# Shaping a minibinder for CheW

The starting design is a 68-residue minibinder that rests a helix and three strands against the chemotaxis protein CheW.

Target sequence: MSQDARSTPTAARGDNPVLQFVGFRLGDEDYAIAITKIQEIILMKPITRLPQAPDYIEGLINLRGAVIPVVSLRKRFGLPARELDDETRTIVVNVHEKTVGCVVDAVTQVMRINRDQIQPSPLGSAAGSCRYVSGLAQLDERLLIMLDVEKLFQFDELAAATAS

Starting design: SRRRRLRREKREAERDFRENLEDFGIEVVEMEGYLMEEDDDYSFWEFRMTDANGKEDTYYKVFNNKDQ

Co-folded model of the target and the binder:
Amino acid sequence: MSQDARSTPTAARGDNPVLQFVGFRLGDEDYAIAITKIQEIILMKPITRLPQAPDYIEGLINLRGAVIPVVSLRKRFGLPARELDDETRTIVVNVHEKTVGCVVDAVTQVMRINRDQIQPSPLGSAAGSCRYVSGLAQLDERLLIMLDVEKLFQFDELAAATAS
Amino acid sequence: SRRRRLRREKREAERDFRENLEDFGIEVVEMEGYLMEEDDDYSFWEFRMTDANGKEDTYYKVFNNKDQ
Repeated sequence: MSQDARSTPTAARGDNPVLQFVGFRLGDEDYAIAITKIQEIILMKPITRLPQAPDYIEGLINLRGAVIPVVSLRKRFGLPARELDDETRTIVVNVHEKTVGCVVDAVTQVMRINRDQIQPSPLGSAAGSCRYVSGLAQLDERLLIMLDVEKLFQFDELAAATAS
Repeated sequence: SRRRRLRREKREAERDFRENLEDFGIEVVEMEGYLMEEDDDYSFWEFRMTDANGKEDTYYKVFNNKDQ
């Protein structure tokens, strides 16, 4: 029985080709955020609306004494509004030393994805329409849209100023 | 040590989850925490709870060990 070079335990490598993501749904599409960007995933907390905030900002929540802005990813992506339900979750992420909540339709599961399964965004240019898509992964019969949360929020603040 | 760190993480995540649930008036009957993933940079915890009505729910917490 010969050794198989294609099967190597992750712990034995100096380069880790397996990345972990949390999958979630918005509308009919599946998205993912790198687990290293996530602080926690919580049930929807009561949201305090902010006057004159951008429409994609739902408001503020109190997370153990910390006041955290909460963004509707549906509104951020231009999807139709939807009433919150029992599957709705807030994914709390850390971006540029700030904590931000991302409202999603549902969290599906934690996934381990090989680097080889992630394709570069074929639509991406520096000024293109997919600035916050960091890659695409084929998972069974579904395409998983990998998001770069740092560009996603930076896009909201900086892209409007620069008019890409 | 690693065992000491993981015990602190589990305790902190459980406390955080319970505090989140208190905002909803949820009375926890049972809660269990599982270390789902760990490497040099992070620990990923999953907590499952059952409330007084028998409803089950899940919470996730990430600890970044390289976050300076």

The binder's third strand pairs with a CheW strand through backbone hydrogen bonds, from Tyr60 to target Ile41 and from Val62 to target Gln39. On the second strand, Tyr42 and Phe44 cover target Ile35, while the helix lies across target Leu43, Lys45 and Arg64. All structures and effects on binding described here are computed, not measured.

## 1. E37S

Problem: Binder Glu37, on the first strand, touches target Gln20 and forms a salt bridge with target Arg112. How does serine compare?

Solution: The design scores far above the start, and E37S is carried forward. Ser37 gives up the salt bridge and hydrogen-bonds to target Gln20, suggesting that a small polar group fits here better than a long acid.

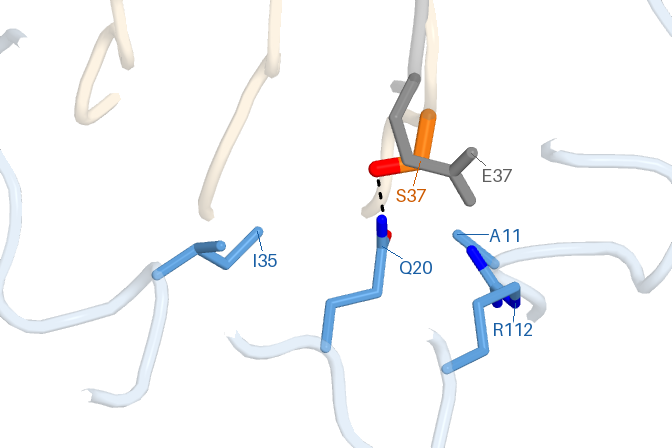
E37S near target Gln20, Ile35 and Arg112, with the old side chain gray, the new one orange and target residues blue. In every panel, a dashed line is a polar contact in that particular model; the text counts only contacts that most of the models share.

## 2. Y60I

Problem: Besides pairing backbones, binder Tyr60 lies against target Ile41 and Val110. What does isoleucine do here?

Solution: It scores below the best design so far. Ile60 keeps the backbone bond and the packing with target Ile41, but misses Val110, probably because it is shorter.

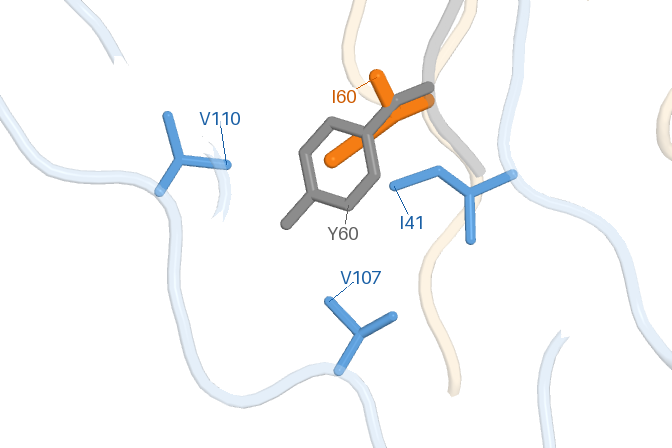
Y60I beside target Ile41, Val107 and Val110.

## 3. N20E

Problem: Asn20, in the binder's helix, now touches target Leu43 and hydrogen-bonds to its backbone. What if it becomes glutamate?

Solution: This design scores far below the best so far. Glu20 keeps both interactions and also reaches target Ile42, so lost contacts are no explanation. Placing a charge against hydrophobic side chains may be the cost.

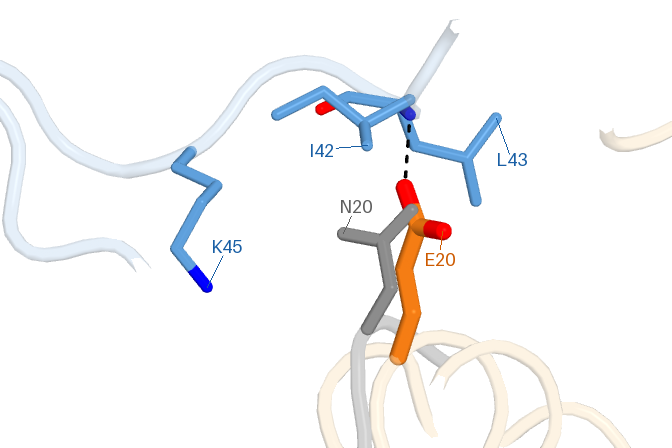
N20E beside target Ile42, Leu43 and Lys45.

## 4. L35R

Problem: Binder Leu35, on the first strand, has no lasting contact with CheW. How does arginine fare?

Solution: It scores below the best design so far. Arg35 finds no partner either, while binder Asn20 trades its hydrogen bond to target Leu43 for one to Arg64. The effect appears indirect.

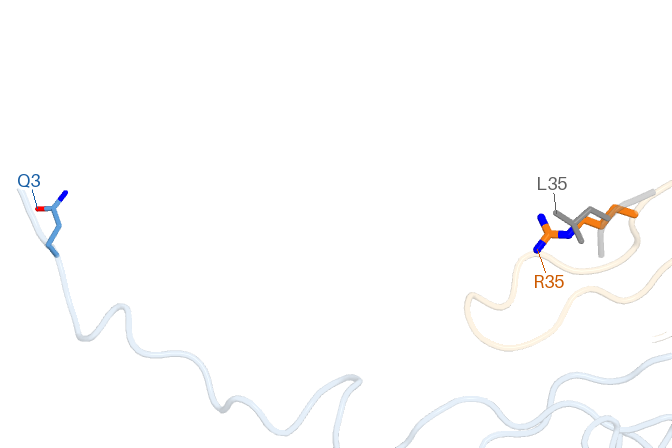
L35R with target Gln3.

## 5. I26V, E38F and R48M

Problem: Ile26, in a binder loop, grazes target Leu43, while binder strand residues Glu38 and Arg48 have no consistent contact. What follows from changing all three?

Solution: The combination scores far below the best design so far. None of the new residues engages CheW, but the binder shifts and its Asp23 loses a salt bridge to target Lys45. No single edit can be blamed.

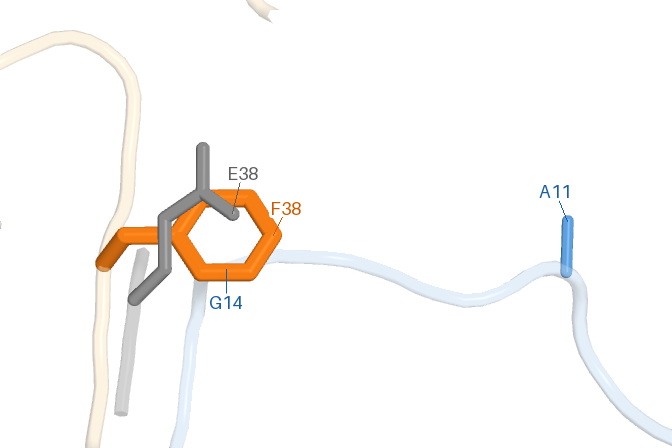
E38F with target Ala11 and Gly14.

## 6. K61Y

Problem: Binder Lys61, on the third strand, touches target Glu40 near the like charge of target Arg64. What happens with tyrosine?

Solution: The result scores far below the best design so far. Tyr61 hydrogen-bonds to target Arg64, but the binder moves and its Tyr59 lets go of target Glu40. The ring may be too bulky for the original arrangement.

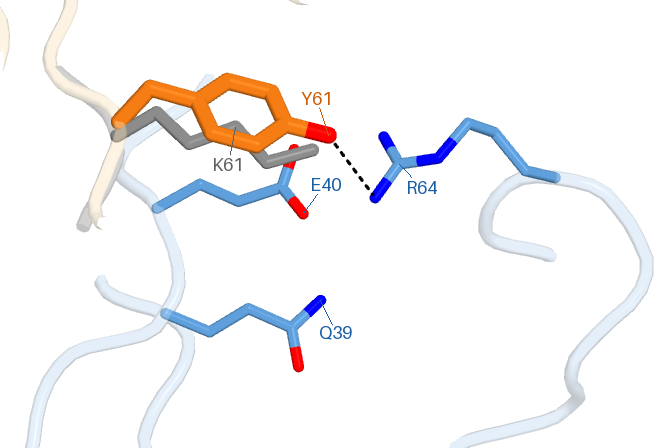
K61Y beside target Gln39, Glu40 and Arg64.

## 7. L35T

Problem: What if binder Leu35, still without a regular target partner, becomes threonine?

Solution: Threonine scores far below leucine. It adds no contact of its own, and the binder settles differently, separating its Tyr59 from target Glu40. Given the arginine result, leucine may support the binder's own fold.

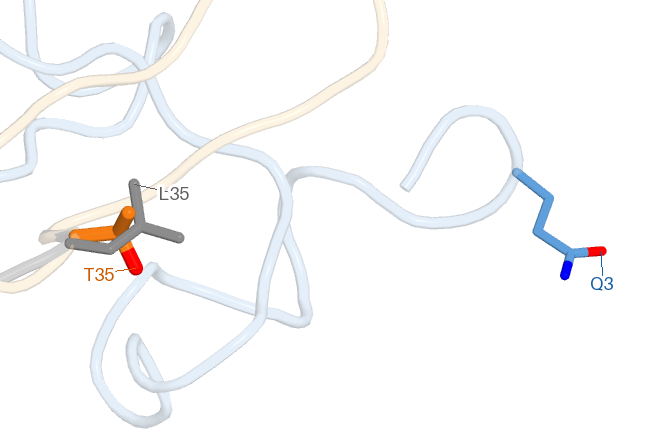
L35T with target Gln3.

## 8. E9Q

Problem: Binder Glu9 sits in the helix, away from CheW. Does swapping it for neutral glutamine matter?

Solution: The design scores above the best so far, and E9Q joins E37S. Gln9 also stays clear of the target, so contacts do not explain the gain.

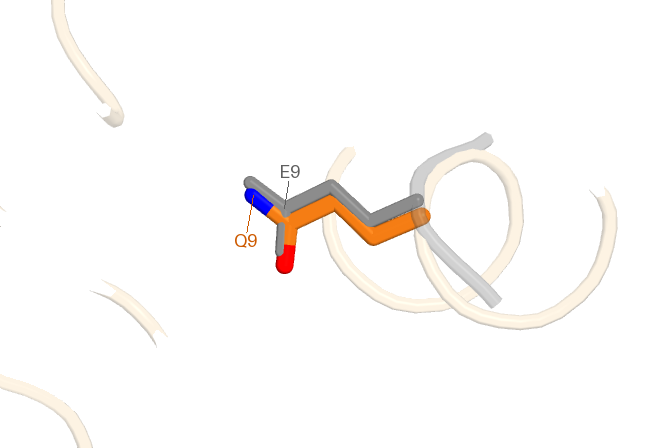
E9Q, with no target residue close enough to draw.

## 9. D16G

Problem: Asp16, in the binder's helix, forms a salt bridge with target Arg64 and lies near the like charge of target Glu40. How does glycine compare?

Solution: It scores far below the best design so far. Gly16 only brushes target Arg64. The lost bridge may contribute, but so may glycine's tendency to destabilize helices.

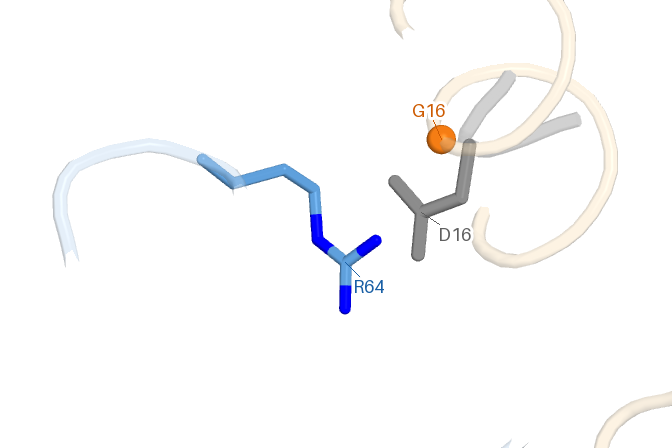
D16G beside target Arg64.

## 10. N20L, F24L and Y60I

Problem: Binder helix residues Asn20 and Phe24 touch target Leu43, with Phe24 also on target Met44. Binder Tyr60 meets target Ile41 and Val110. What do three aliphatic replacements do?

Solution: Together they score about level with the best design so far and are not kept. Leu20 rests on target Ile42 and Lys45, Leu24 retains target Leu43, and Ile60 again misses target Val110. Since Y60I alone is unfavorable, the leucines may be compensating for it.

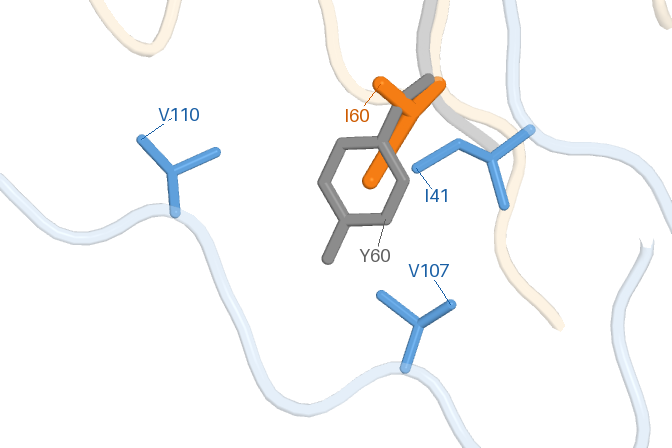
Y60I near target Ile41, Val107 and Val110.

## 11. E19Q

Problem: Glu19, in the binder's helix, just skims target Arg64. What changes with glutamine?

Solution: The design scores on a par with the best so far, and Glu19 stays. Gln19 leans on target Arg64 as the binder repositions, and the helix's gained and lost contacts may cancel out.

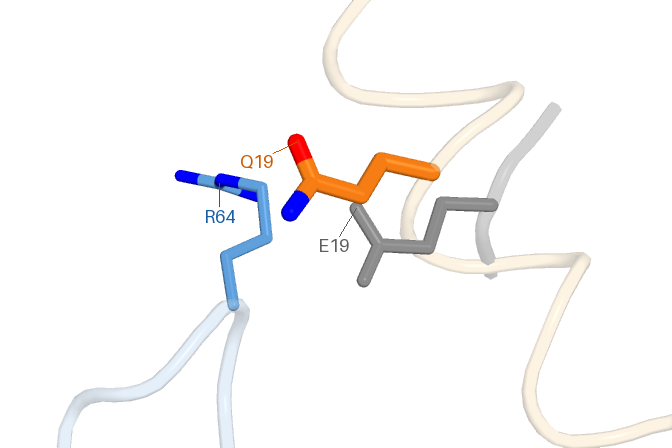
E19Q beside target Arg64.

## 12. N20L, F24L and F47V

Problem: Binder Asn20 bonds to the backbone of target Leu43, and binder Phe24 covers target Leu43 and Met44. What if both become leucine while Phe47, a second-strand residue without a target partner, becomes valine?

Solution: This design scores above the best so far, and all three edits are carried forward. Leu20 meets target Ile42 and Lys45, Leu24 meets target Leu43 and Lys45, and Val47 stays off the interface. Elsewhere, binder Ser37 gains a hydrogen bond to target Arg112, while binder Asp16 loses its salt bridge. Leucines plausibly suit this largely nonpolar patch, though no edit's share is isolated.

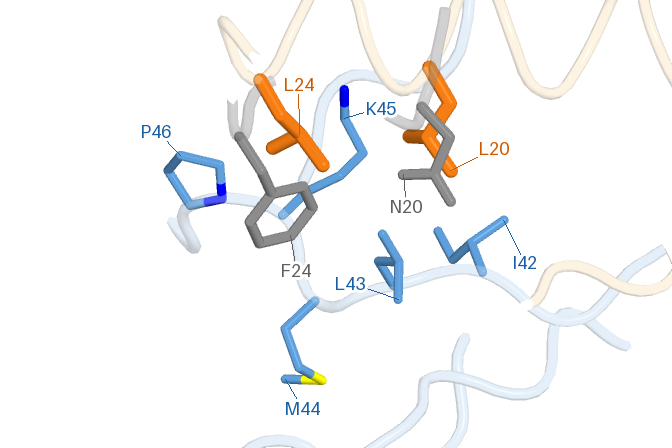
N20L and F24L along target Ile42, Leu43, Met44, Lys45 and Pro46.

## 13. D16Y, S37N and F44W

Problem: Binder Asp16 now hardly reaches target Arg64, binder Ser37 bonds to target Gln20 and Arg112, and binder Phe44 nestles among target Val22, Ile35, Ile41 and Val110. What comes of enlarging all three?

Solution: The design scores far below the best so far. It cannot be placed reliably on CheW, so its contacts are unknown. Crowding is plausible, but the edits cannot be separated.

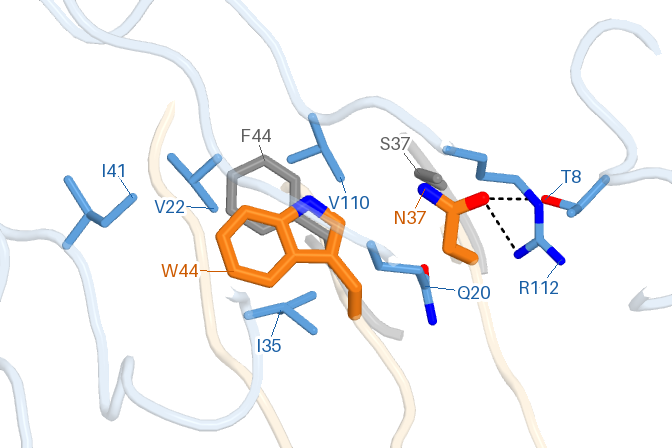
F44W and S37N with target Gln20, Val22, Ile35, Ile41, Val110 and Arg112.

## 14. Y59R

Problem: Binder Tyr59, on the third strand, hydrogen-bonds to target Glu40 and lies against it and Ile42. How does arginine fare?

Solution: It scores far below the best design so far, with no dependable model of the complex. Although arginine could in principle pair with target Glu40, this site probably prefers a neutral ring that both packs and hydrogen-bonds.

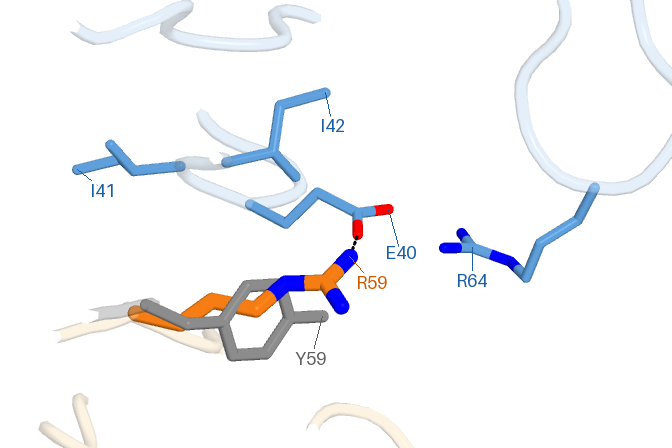
Y59R with target Glu40, Ile41, Ile42 and Arg64.

## 15. M36R, K55R and Y60H

Problem: On the binder's strands, Met36 grazes target Val110, Lys55 forms a salt bridge with target Asp86, and Tyr60 now touches target Ile41 and Val107. What do two arginines and a histidine do?

Solution: They score roughly even with the best design so far and are not kept. Arg36 and Arg55 make only glancing contact, while His60 holds target Ile41 but loses Val107. The preserved backbone pairing may help explain the tolerance.

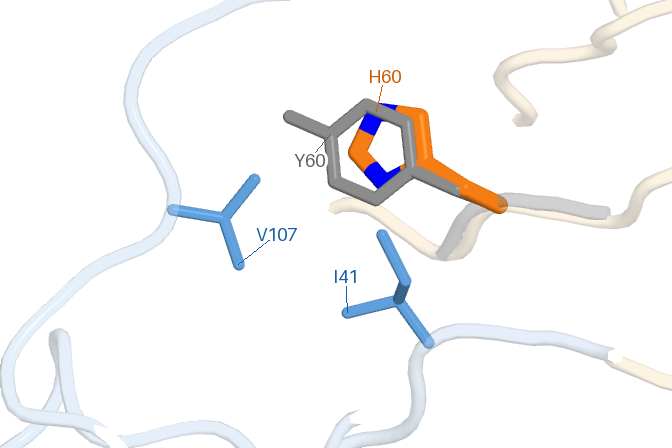
Y60H beside target Ile41 and Val107.

## 16. K55N

Problem: What if binder Lys55, salt-bridged to target Asp86, changes on its own to asparagine?

Solution: The design scores about the same as the best so far, and Lys55 stays. Asn55 makes no lasting contact, suggesting that this salt bridge adds little.

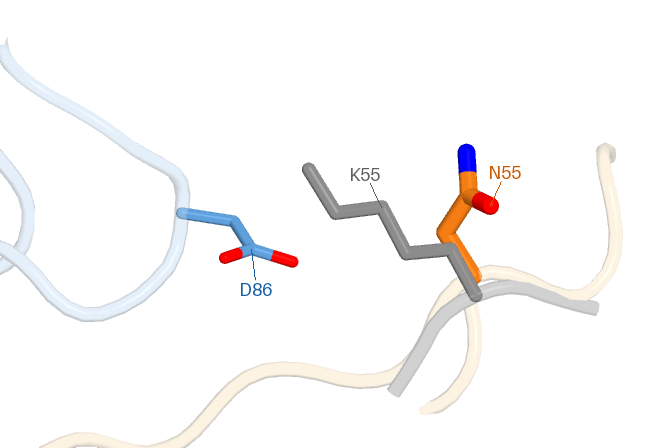
K55N near target Asp86.

## What CheW wants from a binder

The best design overall is design 12, which carries E9Q, N20L, F24L, E37S and F47V. It scores far above the start, and its interface is confidently predicted.

Final design: SRRRRLRRQKREAERDFRELLEDLGIEVVEMEGYLMSEDDDYSFWEVRMTDANGKEDTYYKVFNNKDQ

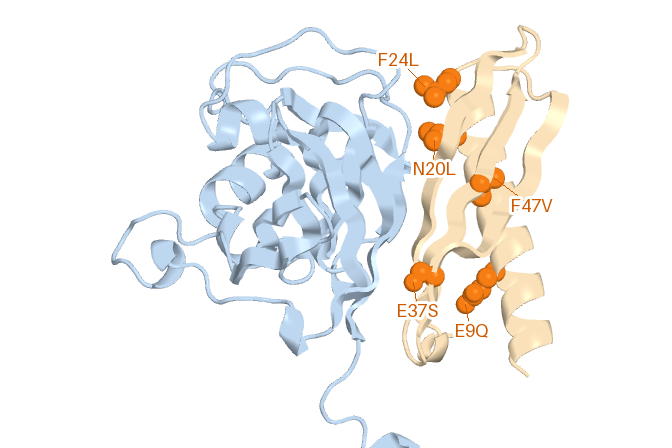
The final complex, with CheW pale blue, the binder pale orange and side chains that differ from the start as orange spheres.

The predictions favor a binder that pairs its backbone at positions 60 and 62 with target Ile41 and Gln39, with aromatic side chains nearby. Binder Tyr59 spans target Glu40 and Ile42, and tyrosine is preferred to isoleucine at 60. Binder Phe44 occupies the hydrophobic patch around target Ile35, though it is never varied alone.

Around this core, they favor a small polar residue at binder position 37, facing target Gln20 and Arg112. Leucines at 20 and 24, alongside valine at 47, suit the target stretch from Ile42 to Lys45. Away from the interface, glutamine is preferred at binder position 9 and leucine at 35. The charges at 19 and 55 appear dispensable.

For predicted binding, the binder residues to avoid are glycine at 16, glutamate at 20 or 37, arginine or threonine at 35, arginine at 59 and tyrosine at 61, as well as larger side chains at 16, 37 and 44 together.